Q: A proline flanked by a cysteine and a threonine sits in a loop of this ferredoxin from Tremblaya princeps, at the site where an antibody Fv is modelled.

The target sequence is: MAHIVTEGCINCKYTCCVSVCPTDCFREGPNFLAIDQSECVDCSMCARECPAGAVHPESAAPIGSCHFARINMELAMLWPAVRARRDRLRCADRWRSVRRKLHLLRI

The starting heavy (HC) and light (LC) variable domains are: VH: EVQLVESGGGLVQPGGSLRLSCAASGFTSSNGFMHWVRQAPGKGLEWVAYINLKRGKTYYADSVKGRFTISADTSKNTAYLQMNSLRAEDTAVYYCARGSPSPSIPKSEWLGPHYWGQGTLVTVSS VL: DIQMTQSPSSLSASVGDRVTITCRASQSVYNRLAWYQQKPGKAPKLLIYSASTLQSGVPSRFSGSRSGTDFTLTISSLQPEDFATYYCQQDSFHPLTFGQGTKVEIK

Here is the predicted structure of the unmutated complex.
């Protein structure tokens, strides 16, 4: 199993998780990060770094988040690798507690 | 048969430098993670650093950050630990260790130090 | 940093005894815990990884388990070659950390 990025990351992109990933398996989109699960070593280091609580082991993902496993897989094939922490999105702190953001995800 | 052989240990004065080498053989892949772990005389194990052999990404214990540099030459199947500004508390047996980098083994098992060398002694003393 | 606290620090036991060693993580490390055996003058040897998975070639009298942040190494029937020091280690946080060790001695 691998880790996945879930809904909490949408419009936040804090990127704290990127700096601790031993395999640089994060891929960067406009308002979300995805994990390339084929490179993930399932170490959980990233899960504790996210201020939005958006990163989880697939087996322990929040209720209603199981479709994010497929979303991460598909987006990781499209998006470029990100290897260093970046500034979070401008309104990240406003969005971190907002639920039901899937419709806002940008490809 | 997998083997890890450390070398380069010895006696060095405080403030001095030393470079350790870890020669790896018998691994089916040059990818994976190489670690240095040390053990002071009569004490427990302390993780020092690792390097991702594929990506070159490194992580260090706080006690050595800024003074030690881990590196690797994958063409020679060798990892290195450059130790600068050595202190008496750096005195230890230094082990190199490696995860299980095999296509048949899940990547979740590649990070942790599964295979260990015999160690090389570093003594930092006046 | 994650503290890995082993209990007991040392114990005395007889051949044939059931031996239990506990390791507590100061925060959740999921199943990212390994157990090592070290004999005097030798390198550590991996016994158990992923909390409960027995390494190839390790006798079946060794077992590991997890309950939350508490991990247990059990030797079901102690043998003469099992007198050694045992360490737990987590690889779910940087820095990676070992427990302080548990020395198992002849009674």

How should the comparisons be read?

A: None of these antibodies has been made or assayed, so all structures and outcomes are computed. Numbering runs sequentially along each chain. Binder residues carry HC or LC, and unprefixed residues are the target's.

Q: HC K57, in CDR-H2, forms a salt bridge with D24 and hydrogen-bonds to the backbone of V18 and C21. LC F93, in CDR-L3, rests against R48. With K to R at HC position 57 and F to N at LC position 93, does the variant lose affinity?

A: No, it is predicted to gain affinity and becomes the running best. HC R57 keeps the salt bridge and bonds to the backbone of V18, S19 and R83, while LC N93 still touches R48. Arginine's broad guanidinium group may bridge more carbonyls, though neither substitution is isolated.

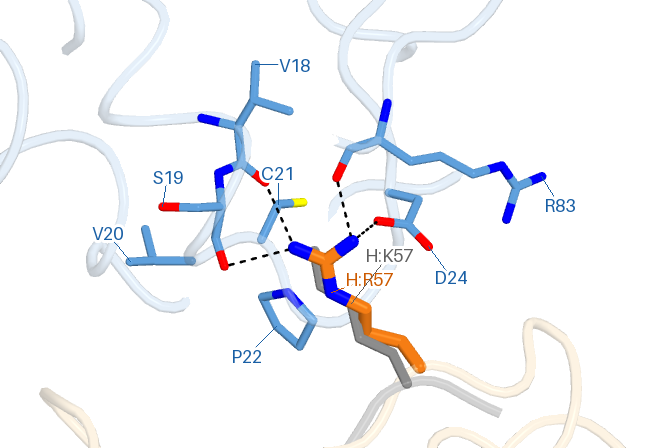
K to R at HC position 57 near V18, D24 and R83, with the old side chain gray, the new one orange and target residues blue. Each close-up shows one of several predicted models, with close polar atoms joined by dashes; the text goes by what most predictions agree on, which may be fewer bonds.

Q: HC R57 holds D24 and those backbone groups, and LC S92 hydrogen-bonds to R48. What's the verdict on R to Y at HC position 57 with S to L at LC position 92?

A: Unfavorable: much weaker predicted binding. No reliable pose emerges, so contacts cannot explain it. Losing the positive charge beside D24 is one plausible cause.

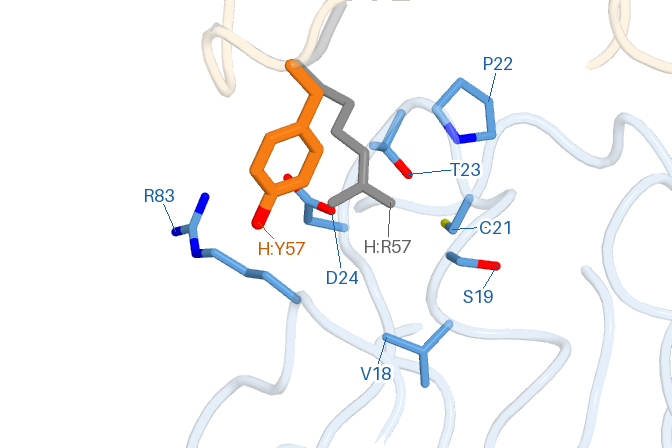
R to Y at HC position 57, overlaid on the earlier pose near D24 and R83.

Q: What would you expect from R to K at HC position 57, the D24 partner, plus H to V at LC position 94, which lies against M45?

A: Probably weaker binding. HC K57 keeps the salt bridge but misses R83, and LC V94 touches V20 and M45. HC Y59 and LC R32 also lose backbone hydrogen bonds. Charge alone may not replace arginine's reach, though the valine could share the blame.

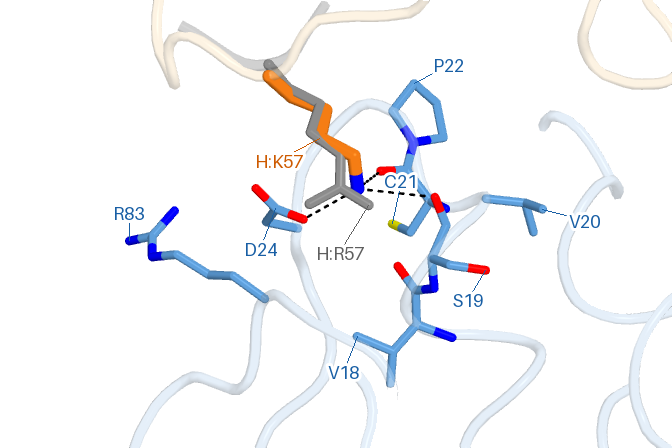
R to K at HC position 57, with V18, D24 and R83.

Q: HC S108, in CDR-H3, only grazes V41 and D42. Would S to T at HC position 108 help or hurt?

A: Neither, really, by prediction. Threonine's extra methyl settles against both residues, but small gains and losses elsewhere seem to cancel. The running best stands.

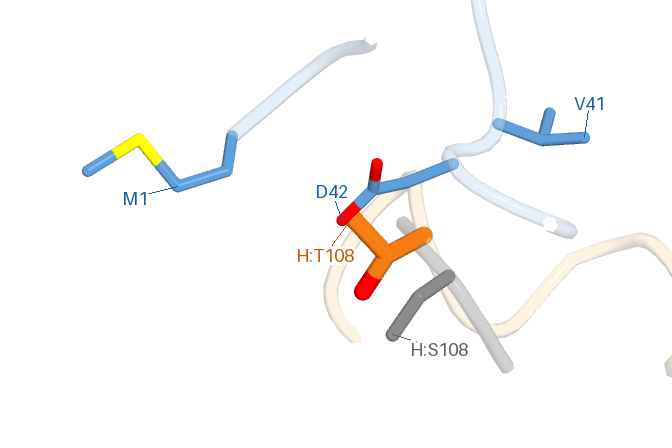
S to T at HC position 108, with M1, V41 and D42.

Q: HC K107 bonds to the S38 backbone and leans on V41, while LC H94 touches M45. Does K to Y at HC position 107 with H to Y at LC position 94 cost affinity?

A: Yes, predicted affinity falls sharply. The complex cannot be placed with confidence, leaving the cause open. A rigid ring may be a poor stand-in for a flexible lysine reaching toward backbone carbonyls.

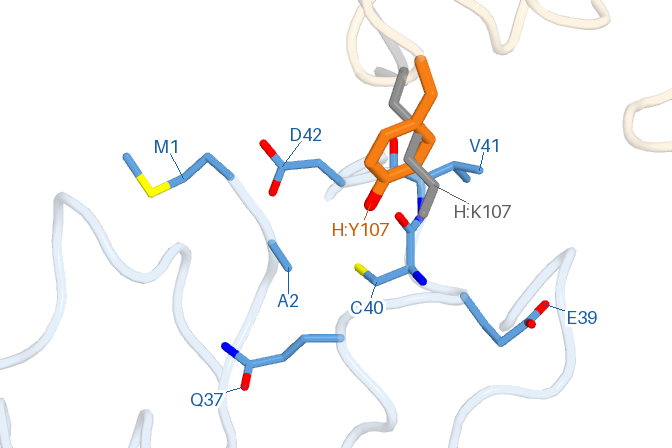
K to Y at HC position 107, overlaid on the earlier pose near Q37, C40 and V41.

Q: What's the verdict on H to W at LC position 94 alone, where histidine contacts M45?

A: Favorable: stronger predicted binding, and this becomes the running best. LC W94 spans V20, P22 and M45 and hydrogen-bonds to the V20 backbone. The indole likely suits this patch by pairing a broad nonpolar face with an NH donor. HC Y50 and HC K107 also gain backbone bonds, though LC R32 loses one.

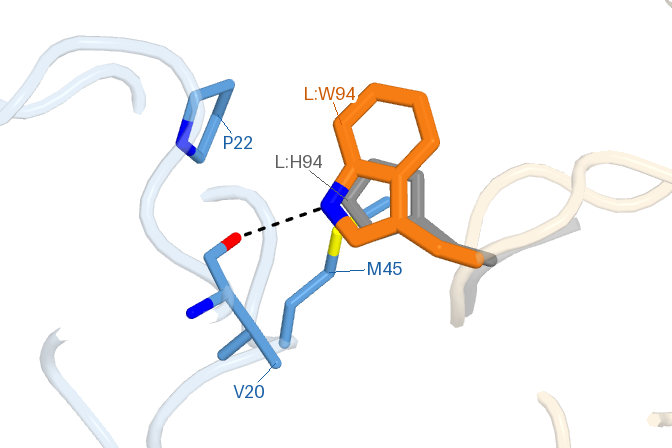
H to W at LC position 94, with V20, P22 and M45.

Q: HC F33, in CDR-H1, now rests on T23 and V41, and HC R57 engages V18, C21, P22, D24 and R83. What should F to L at HC position 33 with R to K at HC position 57 do?

A: Probably weaken binding. HC L33 touches only P22, and lysine again keeps D24 but loses R83. Both side chains are smaller, and either could account for the decline.

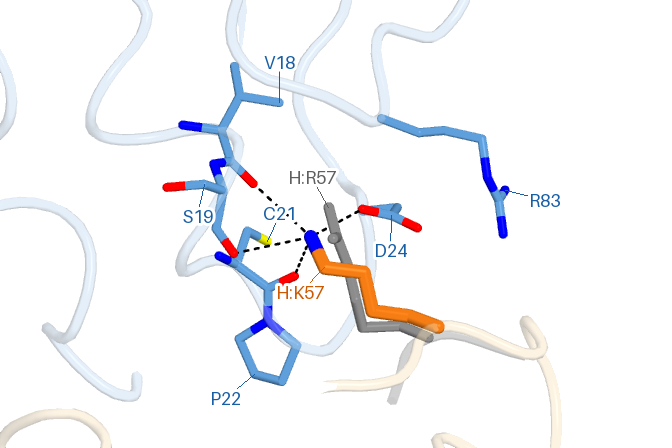
R to K at HC position 57, with C21, D24 and R83.

Q: LC L96 just brushes M45. Would L to I at LC position 96 help or hurt, alongside F to L at HC position 33, the residue on T23 and V41?

A: Hurt, according to the prediction. HC L33 again trades those two for P22, and LC I96 makes no lasting contact. HC Y50 and HC Y59 lose backbone bonds, hinting that the fit around the proline loop shifts.

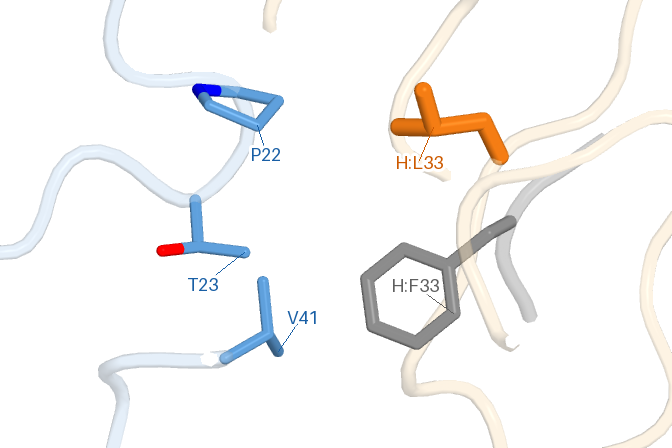
F to L at HC position 33, with P22, T23 and V41.

Q: Does L to I at LC position 96, at the edge of M45, lose affinity by itself?

A: No, predicted affinity is preserved, and the running best is unchanged. The faint M45 contact disappears at little cost. That points to the leucine at HC position 33 as the previous variant's problem, probably because it cannot cover what the phenyl ring does.

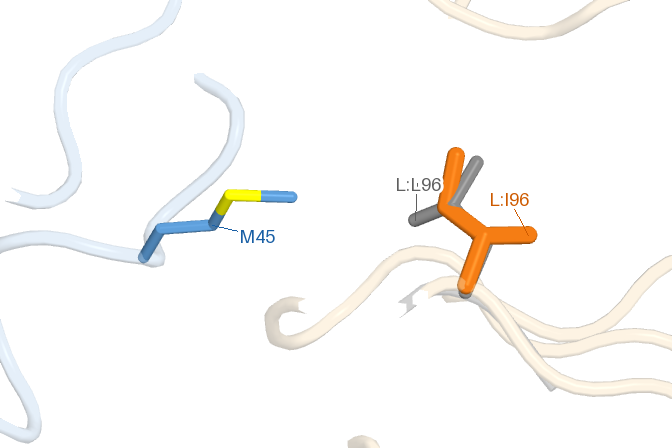
L to I at LC position 96, beside M45.

Q: In CDR-L1, LC Q27 hydrogen-bonds to R48, as does the backbone of LC S28. What's the verdict on Q to P at LC position 27 with S to W at LC position 28?

A: Indifferent: no real predicted change, so neither is kept. Proline hardly reaches R48, but LC W28 retains the backbone bond, which needs no particular side chain. A new bond from LC N93 to E49 may compensate.

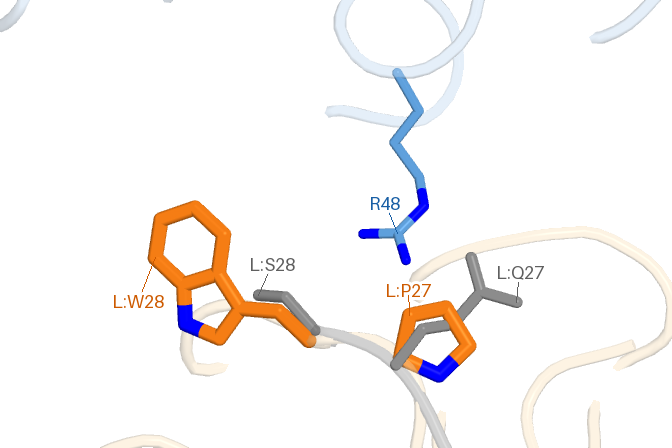
Q to P at LC position 27 and S to W at LC position 28, beside R48.

Q: HC R57 pairs with D24, and HC S108 skims V41 and D42. What would you expect of R to Y at HC position 57 with S to R at HC position 108?

A: Probably far weaker binding. HC Y57 hydrogen-bonds to D24 but gives up the salt bridge and all three backbone bonds. HC R108 reaches M1 and D42, while neighboring HC K107 loses its bonds to Q37 and C40. Either disruption could matter, and a new salt bridge from HC R55 to D24 does not rescue the variant.

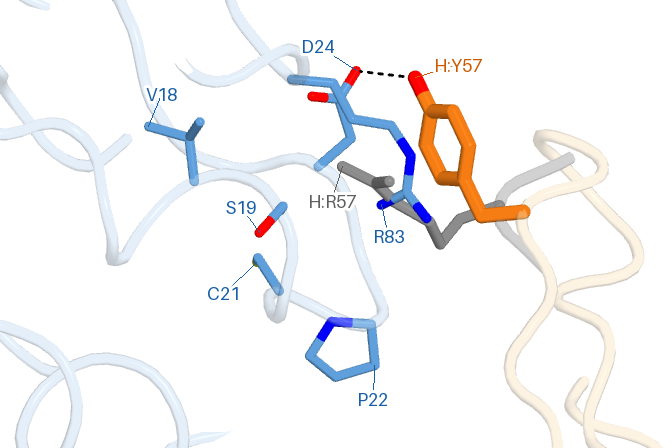
R to Y at HC position 57, with V18, C21, D24 and R83.

Q: HC L111 sits against P22, and LC Y30 against S44. Would L to A at HC position 111 with Y to D at LC position 30 help or hurt?

A: Hurt, in the model. LC D30 gains a salt bridge with R48, but HC A111 is too short to stay on the target. An exposed ion pair may not repay the lost nonpolar cover on P22, although the two effects are not separated.

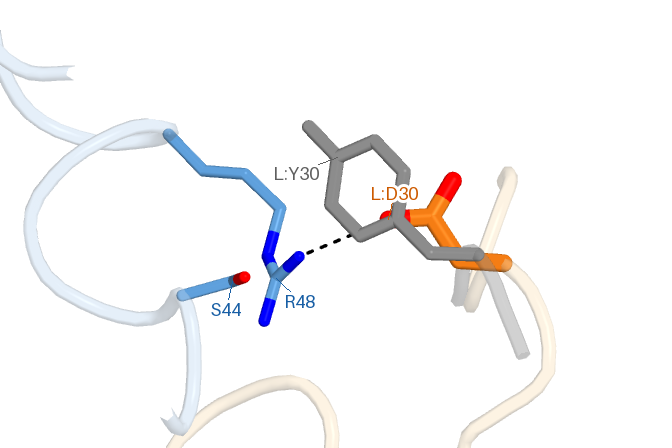
Y to D at LC position 30, with S44 and R48.

Q: LC R32 lies against C43. Does the variant with R to W at LC position 32 lose affinity?

A: Yes, the predicted loss is large, and it belongs to this one substitution. With no dependable pose, the reason is a guess: a bulky indole may not fit where slender arginine approaches the backbone beside acidic D42.

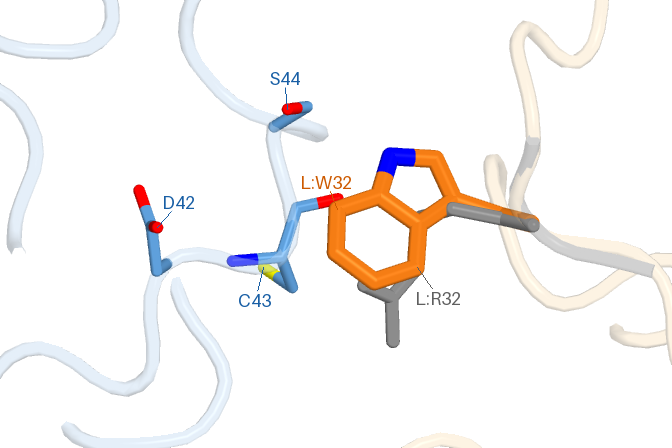
R to W at LC position 32, overlaid on the earlier pose near D42, C43 and S44.

Q: LC S92 hydrogen-bonds to R48. What's the verdict on S to D at LC position 92?

A: Indifferent: predicted binding is about the same, and serine stays. LC D92 forms a salt bridge with R48, while LC Q27 loses its bond there. R48 may simply be exchanging partners.

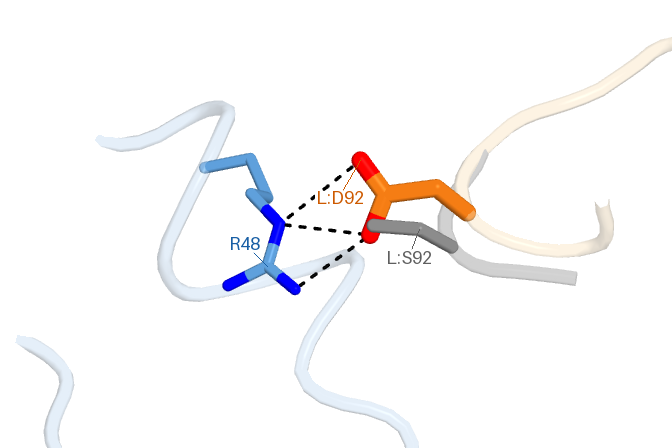
S to D at LC position 92, beside R48.

Q: LC Y30 touches S44, and LC S92 bonds to R48. What should Y to E at LC position 30 with S to R at LC position 92 do?

A: Probably strengthen binding, making this the running best. LC R92 lies along S44 and R48 and hydrogen-bonds to the S44 backbone, while LC E30 makes only glancing contact. The added packing and bond may outweigh the repulsion between the two arginines, and the glutamate might soften it. Neither substitution can be credited alone.

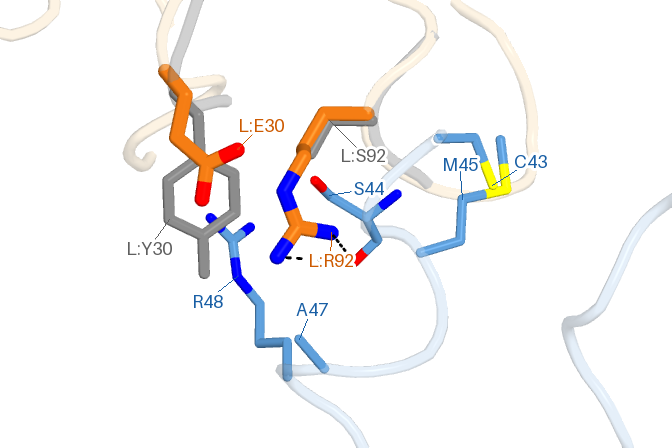
Y to E at LC position 30 and S to R at LC position 92, with S44 and R48.

Q: HC R57 holds D24 and nearby backbone, and LC R92 contacts S44 and R48. Would R to M at HC position 57 with R to L at LC position 92 help or hurt?

A: Hurt, the prediction says. HC M57 rests on P22, D24 and R83, and LC L92 on S44 and R48, but their predecessors' hydrogen bonds and salt bridge are gone. Packing alone seems insufficient at one or both positions, even with HC R55 taking up D24.

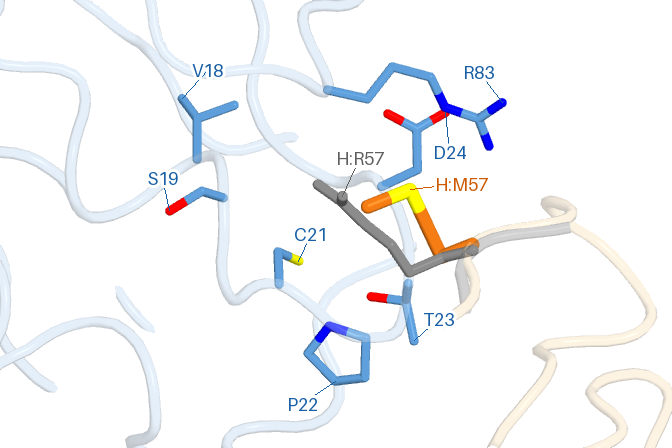
R to M at HC position 57, with P22, D24 and R83.

Q: HC Y50 lies on P22 and bonds to its backbone, near HC R57 on D24. Is affinity lost with Y to D at HC position 50 and R to P at HC position 57?

A: Yes, heavily by prediction, and no trustworthy pose remains to show why. Aspartate brings negative charge toward an acidic loop, and proline donates no hydrogen bonds and may distort CDR-H2.

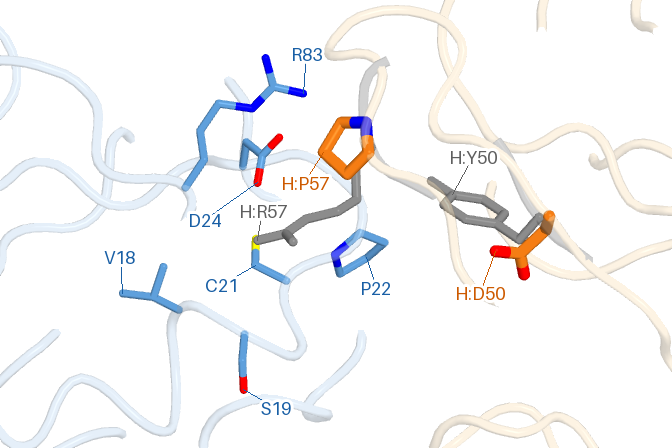
Y to D at HC position 50 and R to P at HC position 57, overlaid on the earlier pose near P22 and D24.

Q: LC R92 contacts S44 and R48, and LC W94 covers V20, P22 and M45. What's the verdict on R to S at LC position 92 with W to H at LC position 94?

A: Unfavorable: much weaker predicted binding. LC S92 bonds to R48 but leaves S44, and LC H94 loses P22 and the V20 backbone bond. Given tryptophan's earlier gain on its own, its removal probably explains part of the drop.

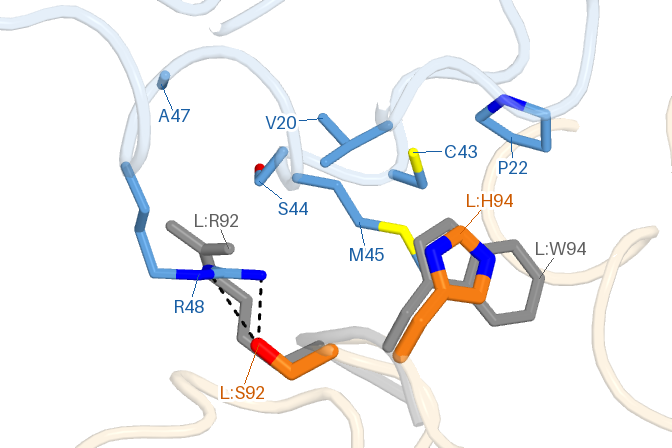
R to S at LC position 92 and W to H at LC position 94, with V20, P22, S44 and R48.

Q: Which design comes out best overall?

A: The one carrying HC R57 with LC E30, LC R92, LC N93 and LC W94. It is predicted to bind far better than the start, with a confidently modelled interface.

Its sequences are: VH: EVQLVESGGGLVQPGGSLRLSCAASGFTSSNGFMHWVRQAPGKGLEWVAYINLKRGRTYYADSVKGRFTISADTSKNTAYLQMNSLRAEDTAVYYCARGSPSPSIPKSEWLGPHYWGQGTLVTVSS VL: DIQMTQSPSSLSASVGDRVTITCRASQSVENRLAWYQQKPGKAPKLLIYSASTLQSGVPSRFSGSRSGTDFTLTISSLQPEDFATYYCQQDRNWPLTFGQGTKVEIK

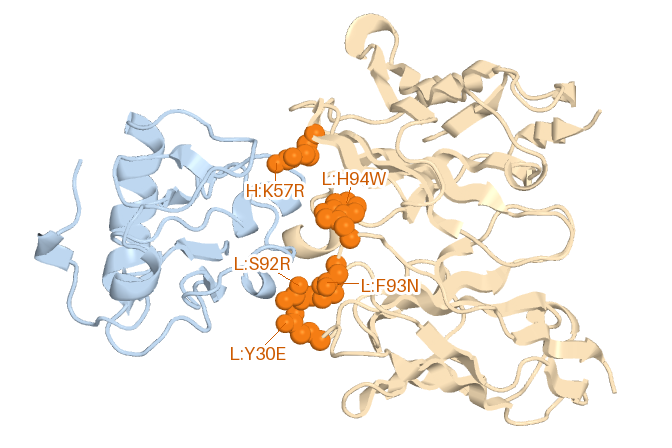
The whole final complex, with the target pale blue, the binder pale orange and side chains that differ from the start as orange spheres.

Q: What does this target want from a binder?

A: The predictions favor nonpolar cover around P22, combined with hydrogen bonds to exposed backbone. Tryptophan at LC position 94 supplies both and is the clearest single gain. HC Y50, HC Y59 and HC L111 also line that loop, and HC F33 covers T23 and V41, apparently better than leucine can.

They also favor long, positively charged donors. Arginine at HC position 57 joins D24 to several backbone groups, and every variant replacing it fares worse, though always with a second substitution. HC K107 and LC R32 reach backbone between Q37 and C43, and LC R92, paired with LC E30, reaches S44.

LC positions 27, 28 and 96 and HC position 108 tolerate the proline, tryptophan, isoleucine and threonine tried there, respectively, without predicted gain. The predictions argue against swapping the long donors for aromatic rings, shrinking the side chains around P22, or counting on a salt bridge to R48 alone to strengthen binding.